Client: I have an antibody Fv designed against a type III secretion protein from Methylobacterium, possibly just one domain of it.

The target sequence is: MPARTSGAGVAYSDGSTIGEALRALLGPEAGLDADGRVRLDFRGDVTLVLECPAGAEVAFLHAAVLRSDAAEHLRSALSWNLFGLPLPGAWLAFDAPERTILLCRTVPRRCDGGQLDTILAEHLGAVATLRERFAAASGEPEAAQPFASESYTFRL

The starting design is: VH: QVQLKQSGAELVRPGASVKLSCKASGYTSTSHMMNWLKKRPGQGLEWIARIKFSIEFVYYNENFKDKATLTAEKSSSNVYMQLSSLTSEDSAVYFCARSIEDPENPGNFYLDVWGTGTTVTVSS VL: DIVMTQSQKFMSTSGGDRVSITCKTSQNVDDAVAWFQQKPGQSPKLLIYSASKRHTGVSDRFTGSGSGTEFIFTISYAQSEDLADYFCHQSKTLPNTFGAGTKLELK

Co-folded model of the target and the binder:
Amino acid sequence: MPARTSGAGVAYSDGSTIGEALRALLGPEAGLDADGRVRLDFRGDVTLVLECPAGAEVAFLHAAVLRSDAAEHLRSALSWNLFGLPLPGAWLAFDAPERTILLCRTVPRRCDGGQLDTILAEHLGAVATLRERFAAASGEPEAAQPFASESYTFRL
Amino acid sequence: QVQLKQSGAELVRPGASVKLSCKASGYTSTSHMMNWLKKRPGQGLEWIARIKFSIEFVYYNENFKDKATLTAEKSSSNVYMQLSSLTSEDSAVYFCARSIEDPENPGNFYLDVWGTGTTVTVSS
Amino acid sequence: DIVMTQSQKFMSTSGGDRVSITCKTSQNVDDAVAWFQQKPGQSPKLLIYSASKRHTGVSDRFTGSGSGTEFIFTISYAQSEDLADYFCHQSKTLPNTFGAGTKLELK
């Protein structure tokens, strides 16, 4: 049987195509690490984290919007979850160990590079919108500090 | 008629910054990546960085991560590279070049179209 | 960084002959090698990608072969318009790297 050496592995054997989608989108160095995670750093201190936990039916995408545990900010986040978010199907969550408000969404485990491109672009736009909202509401333009951490609130 | 048009030659002082541009024309660039490369006399080409146009995701060569910053403007199909804290070592011809995927080998990219180059001269 | 070595800096042709240029890599790069032609005052032009595939519009006189760590670029019937610099490039591993080039000159 000829070796299928053309790929860094076979995403369909684990039921996920996110690794293939990342490589199609960003080139051959892109991929999930051994824990099923990838951190993508963008300008403006925005980091998107994509997690594809073993055994989960979906993957998760999250990004820091604001480093804060202020009650006012948490109330705004909860209020906006109720119909006020710029991205349908996403939610704001609080990462208590990092004291950080995250924008989160689910990602299909089976997606192609074009679908992933759209998902990432939508999340980036929503993060920008929410950062502006927090800055306008507080009068303090401290943008969220992107934060890669081992202590995810999504312990999935 | 795919073309990459680069901005004109630059003469700059040490310690200054310069912003080079690369404008794509003759195709839709939604799925492509744009690269910047450096060529000094008597030396081979060096890859600086590449940007995924649609989301502005950038991979940097570690040797250039404190020197170069790539950005994109989707409405005009422009990619920019800012070079900071210029020294004589930054005097070179800088090329942009697009990466396209080999459809028969997903994940394999190659530089199919190159800009005409922008000469940067850092005067001492 | 993966080092791309073209052992000959210069090659001569009297026209009509076969010219072969070798590119050795310091690590396995599978088939992720491309070959470029650059004439004085011009931008590089892609000739071969994925080790052996000819880019659109490139003459069939240009061929490429190899995989892993050794790659060969061949001009089957050298012509005067082929006088140029030729260099290899790997795109398997970041940072992507280039050979120093081989200049093809008239004998």

How does it sit?

Consultant: All structures and binding changes here are computed predictions, not laboratory measurements. Numbering runs sequentially along each chain; H: marks the heavy chain, L: the light chain, and target residues have no prefix.

The Fv gathers around the end of a target helix, R23 to L26, and the loop after it, G27 to E29. H:M33, H:K52, H:F57 and H:Y59 surround L26, while H:R50 and H:K52 hydrogen-bond to the backbones of L26 and L25, respectively. H:F57 also reaches strand residues L40 and F42. H:I55 nestles between F42 and a second helix bearing L120, A121 and L124, and H:S54 hydrogen-bonds to D117. H:F109 covers A24, G27 and P28, L:L94 meets E29, and framework residue H:T71 rests against R43.

Client: Taking that as the template, what do H:K52L and H:I55M do?

Consultant: Computed binding goes down sharply, and no reliable pose emerges. In these two CDR-H2 substitutions, leucine gives up the lysine's hydrogen bond to L25, while flexible methionine replaces a branched side chain fitted among F42, L120, A121 and L124. Either could matter, and this trial cannot separate them.

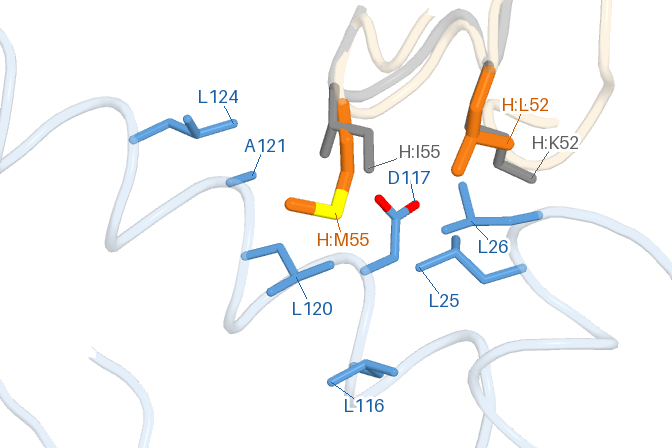
H:I55M and H:K52L are laid onto the earlier pose near L25, L26, L120 and L124, with old side chains gray, new ones orange and target residues blue. In every panel, a dashed line is a polar contact in that particular model; only those that persist from model to model count as bonds in the text.

Client: What about H:F109Q with L:S91T and L:L94F?

Consultant: The variant is predicted to bind much worse, with its placement uncertain. Glutamine removes the CDR-H3 ring lying over A24, G27 and P28. In CDR-L3, both the serine grazing P28 and the leucine beside E29 grow larger. Lost nonpolar cover and crowding are both plausible causes.

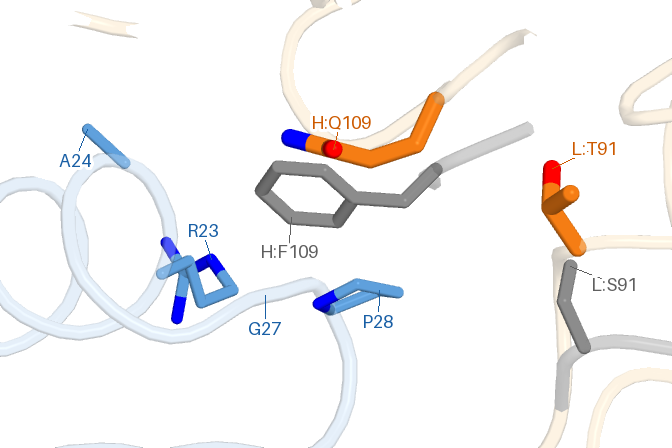
H:F109Q and L:S91T are shown with R23, A24, G27 and P28.

Client: And H:F57V together with H:E101Q?

Consultant: That pair underperforms badly in silico and has no dependable pose. Valine is probably too short to span L26, L40 and F42 as phenylalanine does. H:E101, in CDR-H3, only brushes A24, but losing its charge may contribute too.

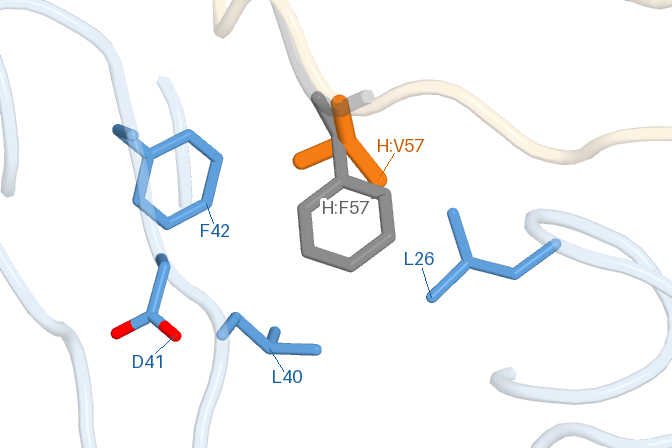
H:F57V is shown with L26, L40, D41 and F42.

Client: How does the combination of H:T30R, H:E101Y and H:F109Y fare?

Consultant: Predicted affinity decreases steeply, leaving no trustworthy pose. Larger side chains replace two marginal contacts, CDR-H1's H:T30 at D117 and H:E101 at A24, and the ring over G27 and P28 gains a hydroxyl. There may be too little room, though no single substitution can be blamed.

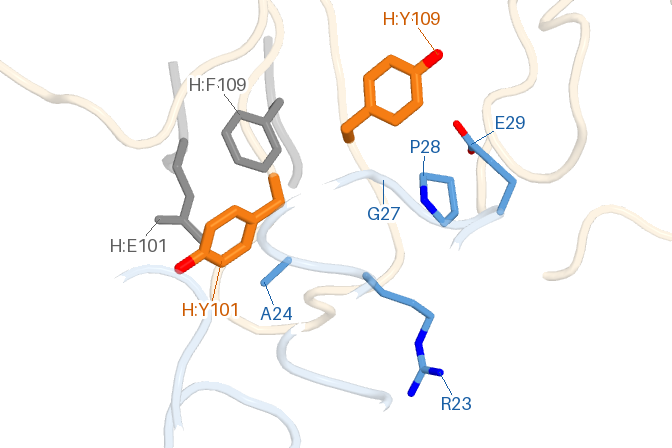
H:F109Y and H:E101Y appear beside the target stretch from R23 to E29.

Client: What happens with L:A32Y alone?

Consultant: The modelled interface improves, and this becomes the template. The CDR-L1 alanine makes no consistent contact with the target, whereas tyrosine reaches P28. Aromatic rings stack well against proline, which probably explains the gain.

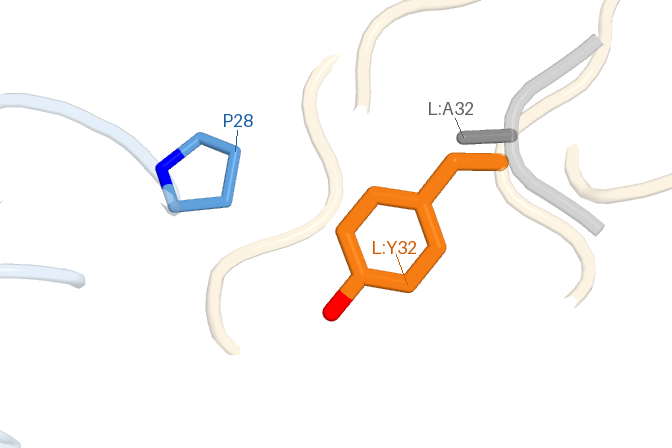
L:A32Y is shown with P28.

Client: On that template, what about H:Y59G and L:K92S?

Consultant: Computed binding goes down, so the template stays. Glycine loses the contact that this CDR-H2 tyrosine makes with L26, and H:K52 slips off L26 as well. L:S92 skims P28 and E29 much as the lysine does. Uncovering L26 is the likelier cause, although the two substitutions are not tested apart.

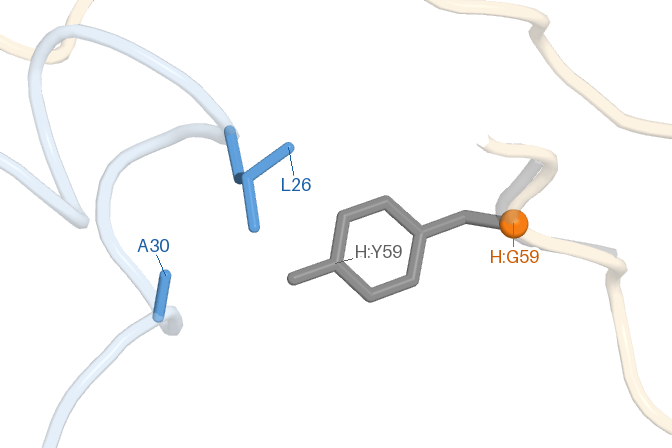
H:Y59G is shown with L26 and A30.

Client: Suppose the substitutions are H:E101D, H:G107A and L:Y32S.

Consultant: The design is predicted to bind far worse, and its pose is unresolved. Serine removes the ring on P28, but the starting design holds a pose without that ring, so this is probably not the whole story. The two CDR-H3 residues only skirt the target, H:E101 at A24 and H:G107 at R23, G27 and P28, and their share is unclear.

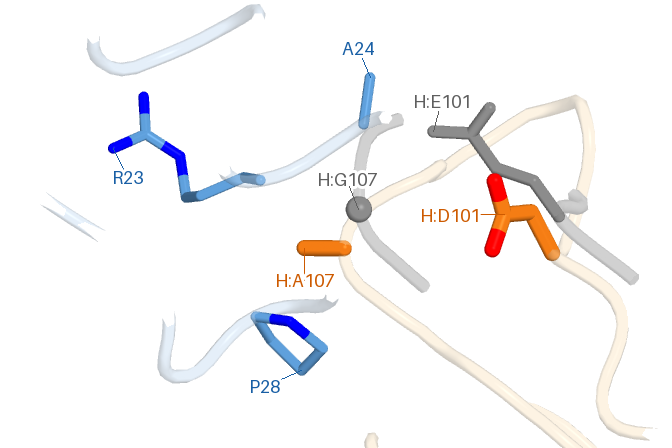
H:G107A and H:E101D are shown near R23, A24 and P28.

Client: What comes of H:F57K and L:L94K?

Consultant: The modelled interface deteriorates severely, with no convincing placement. H:F57 lies against L26, L40, D41 and F42 in the template, a mostly nonpolar patch where a lysine's charge would be costly to bury. L:K94 might seem a partner for E29, but the leucine already contacts that residue and hydrogen-bonds to it through its backbone. Any charge attraction fails to rescue the pair.

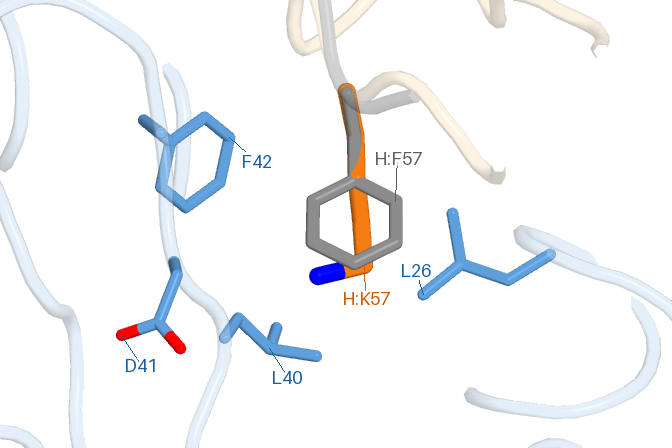
H:F57K is laid onto the earlier pose beside L26, L40, D41 and F42.

Client: And H:I55V with L:T93S?

Consultant: Predicted affinity decreases greatly, and the Fv finds no clear pose. Each substitution removes just one carbon, from H:I55 among F42, L120, A121 and L124, and from L:T93 against E29. This suggests that at least one of those places needs a close fit.

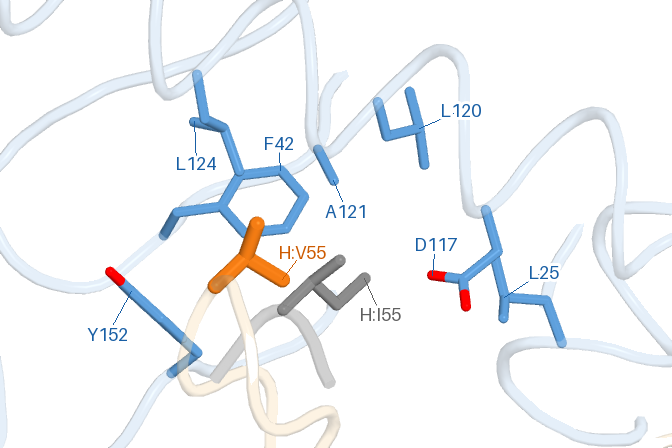
H:I55V is shown with target residues including F42, L120, A121 and L124.

Client: What does H:E56M do by itself?

Consultant: It underperforms heavily in silico, again without a credible pose. This CDR-H2 glutamate makes only glancing contact with F42, so the contacts do not explain the result. Its charge or its influence on the loop's shape may be involved.

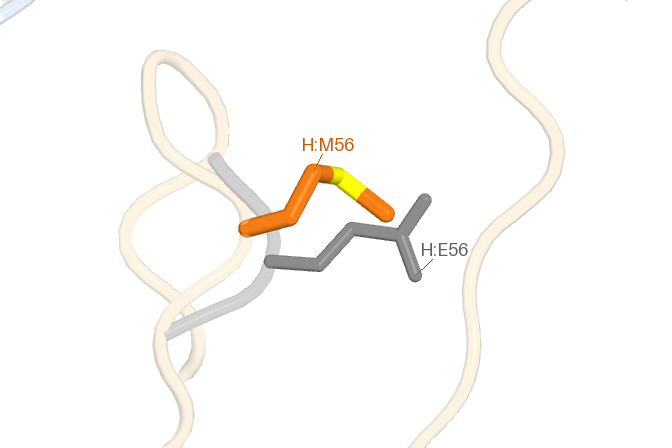
H:E56M is laid onto the earlier pose, with no target residue close enough to be drawn.

Client: And H:E101V by itself?

Consultant: Computed binding goes down a long way. Valine grazes A24 just as glutamate does, and elsewhere H:K52 loses its contact with L26. That seems too little to account for the drop. Perhaps a branched, nonpolar residue here disturbs CDR-H3.

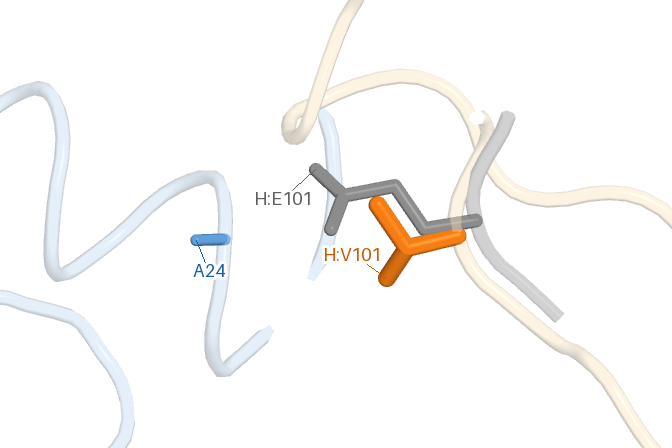
H:E101V is shown with A24.

Client: How about H:R50N, H:K52R and L:Y32Q?

Consultant: Together they are predicted to bind much worse, and no pose can be trusted. Asparagine probably cannot reach the L26 backbone as H:R50 does. Arginine at H:52 keeps the charge but brings a broader tip to L25 and L26, and glutamine takes the ring off P28. Three contacts change at once, so the cause stays open.

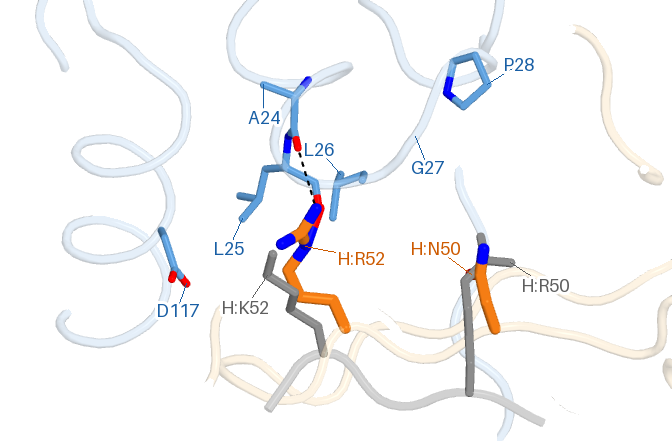
H:K52R and H:R50N are shown with A24 through P28 and D117.

Client: What about pairing H:M33W with H:K52L?

Consultant: The pair outperforms the template in silico and replaces it. The CDR-H1 tryptophan keeps methionine's contact with L26 and takes over the lysine's hydrogen bond to the L25 backbone. H:L52 lies against L25, though no longer L26. Elsewhere, H:S31 hydrogen-bonds to D117, H:Y59 hydrogen-bonds to the L26 backbone, and H:P106 settles against A24.

H:K52L is also in the first trial, with a very different outcome. It may need tryptophan to supply the missing bond, or H:I55M may be at fault there.

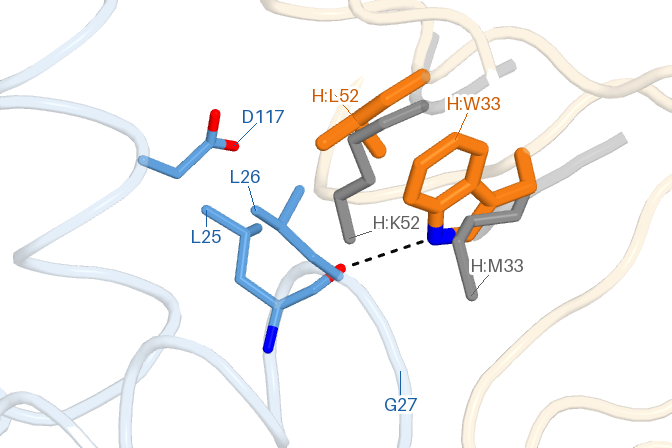
H:K52L and H:M33W are shown with L25, L26, G27 and D117.

Client: From there, what do H:V58L, H:E101N and H:G107A do?

Consultant: Predicted affinity increases, and all three enter the template. H:N101 hydrogen-bonds to the backbone of A24, which glutamate only brushes; an amide can donate to the free carbonyls at a helix end, as a carboxylate cannot. H:A107 turns glycine's faint contacts into firmer ones with R23 and P28. In CDR-H2, H:L58 just reaches R43, where valine has no lasting contact.

The H:L70 backbone also bonds to R43, and H:F109 gains contact with A24 and L26. Meanwhile, side-chain packing is lost between H:T71 and R43, L:K92 and P28, and L:L94 and E29. The credit belongs to the three substitutions jointly.

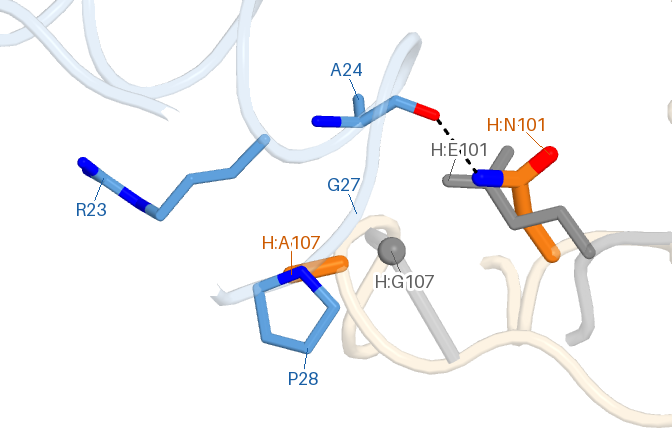
H:G107A and H:E101N are shown with R23, A24, G27 and P28.

Client: And H:R50Y with H:A107W?

Consultant: The modelled interface deteriorates markedly, so neither is kept. Tyrosine preserves the bond to the L26 backbone. Tryptophan lies along E20, R23 and A24 and bonds to the E20 backbone, but gives up P28. The pose shifts, bringing H:W33 against L25, H:Y59 into a hydrogen bond with E29, and L:L94 onto P28. However, H:W33 leaves L26, and H:F57 leaves L40 and F42. The new rings seem to gain contacts at the expense of the nonpolar core.

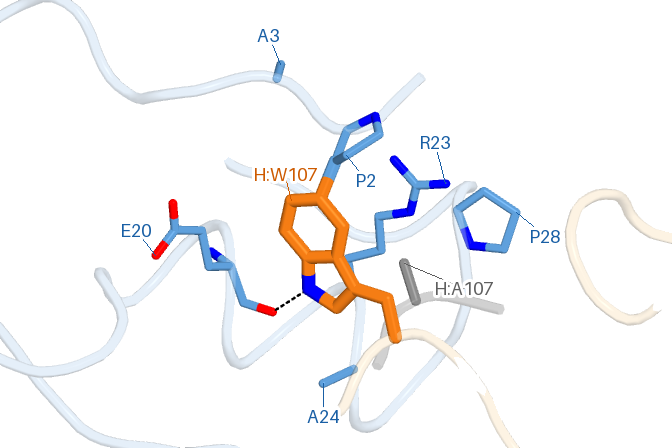
H:A107W is shown with target residues including E20, R23, A24 and P28.

Client: Which design is best overall?

Consultant: The one carrying L:A32Y, H:M33W, H:K52L, H:V58L, H:E101N and H:G107A. It is predicted to bind far better than the start, with a confidently modelled interface. That interface includes a salt bridge from H:E56 to R43, which may hint at why H:E56M fares poorly.

Its sequence is: VH: QVQLKQSGAELVRPGASVKLSCKASGYTSTSHWMNWLKKRPGQGLEWIARILFSIEFLYYNENFKDKATLTAEKSSSNVYMQLSSLTSEDSAVYFCARSINDPENPANFYLDVWGTGTTVTVSS VL: DIVMTQSQKFMSTSGGDRVSITCKTSQNVDDYVAWFQQKPGQSPKLLIYSASKRHTGVSDRFTGSGSGTEFIFTISYAQSEDLADYFCHQSKTLPNTFGAGTKLELK

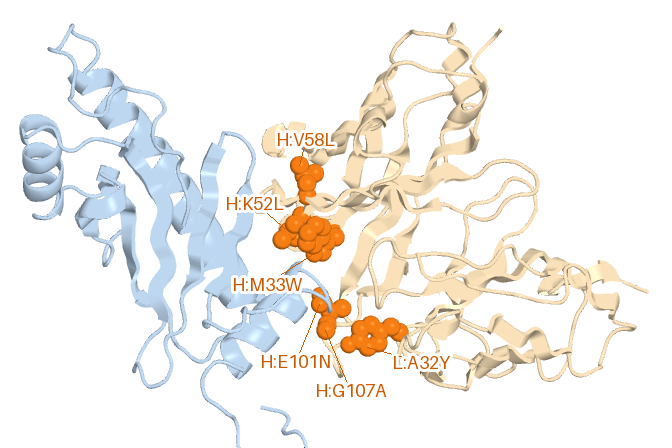
The whole final complex has the target in pale blue, the binder in pale orange, and side chains that differ from the start as orange spheres.

Client: So what does this target want from a binder?

Consultant: The predictions favor nonpolar cover around L25 and L26, extending to F42 and the second helix: aromatics at H:33, H:57 and H:59, isoleucine at H:55, and leucine at H:52 when paired with H:W33. They favor hydrogen-bond donors for the backbone of A24, L25 and L26, supplied by H:N101, H:W33, H:R50 and H:Y59. Along the adjoining loop, they favor rings at L:32 and H:109, a small alanine at H:107, and L:L94's backbone bond to E29. At the edges, H:S54 pairs with D117 and H:E56 with R43.

They argue against nonpolar replacements like H:E56M and H:E101V, even where the original residue hardly meets the target. With less certainty, since these substitutions come in groups, they also disfavor shrinking H:55, H:57 or H:59, putting charge on the nonpolar patch, and adding bulk that pulls the Fv off L26, L40 and F42.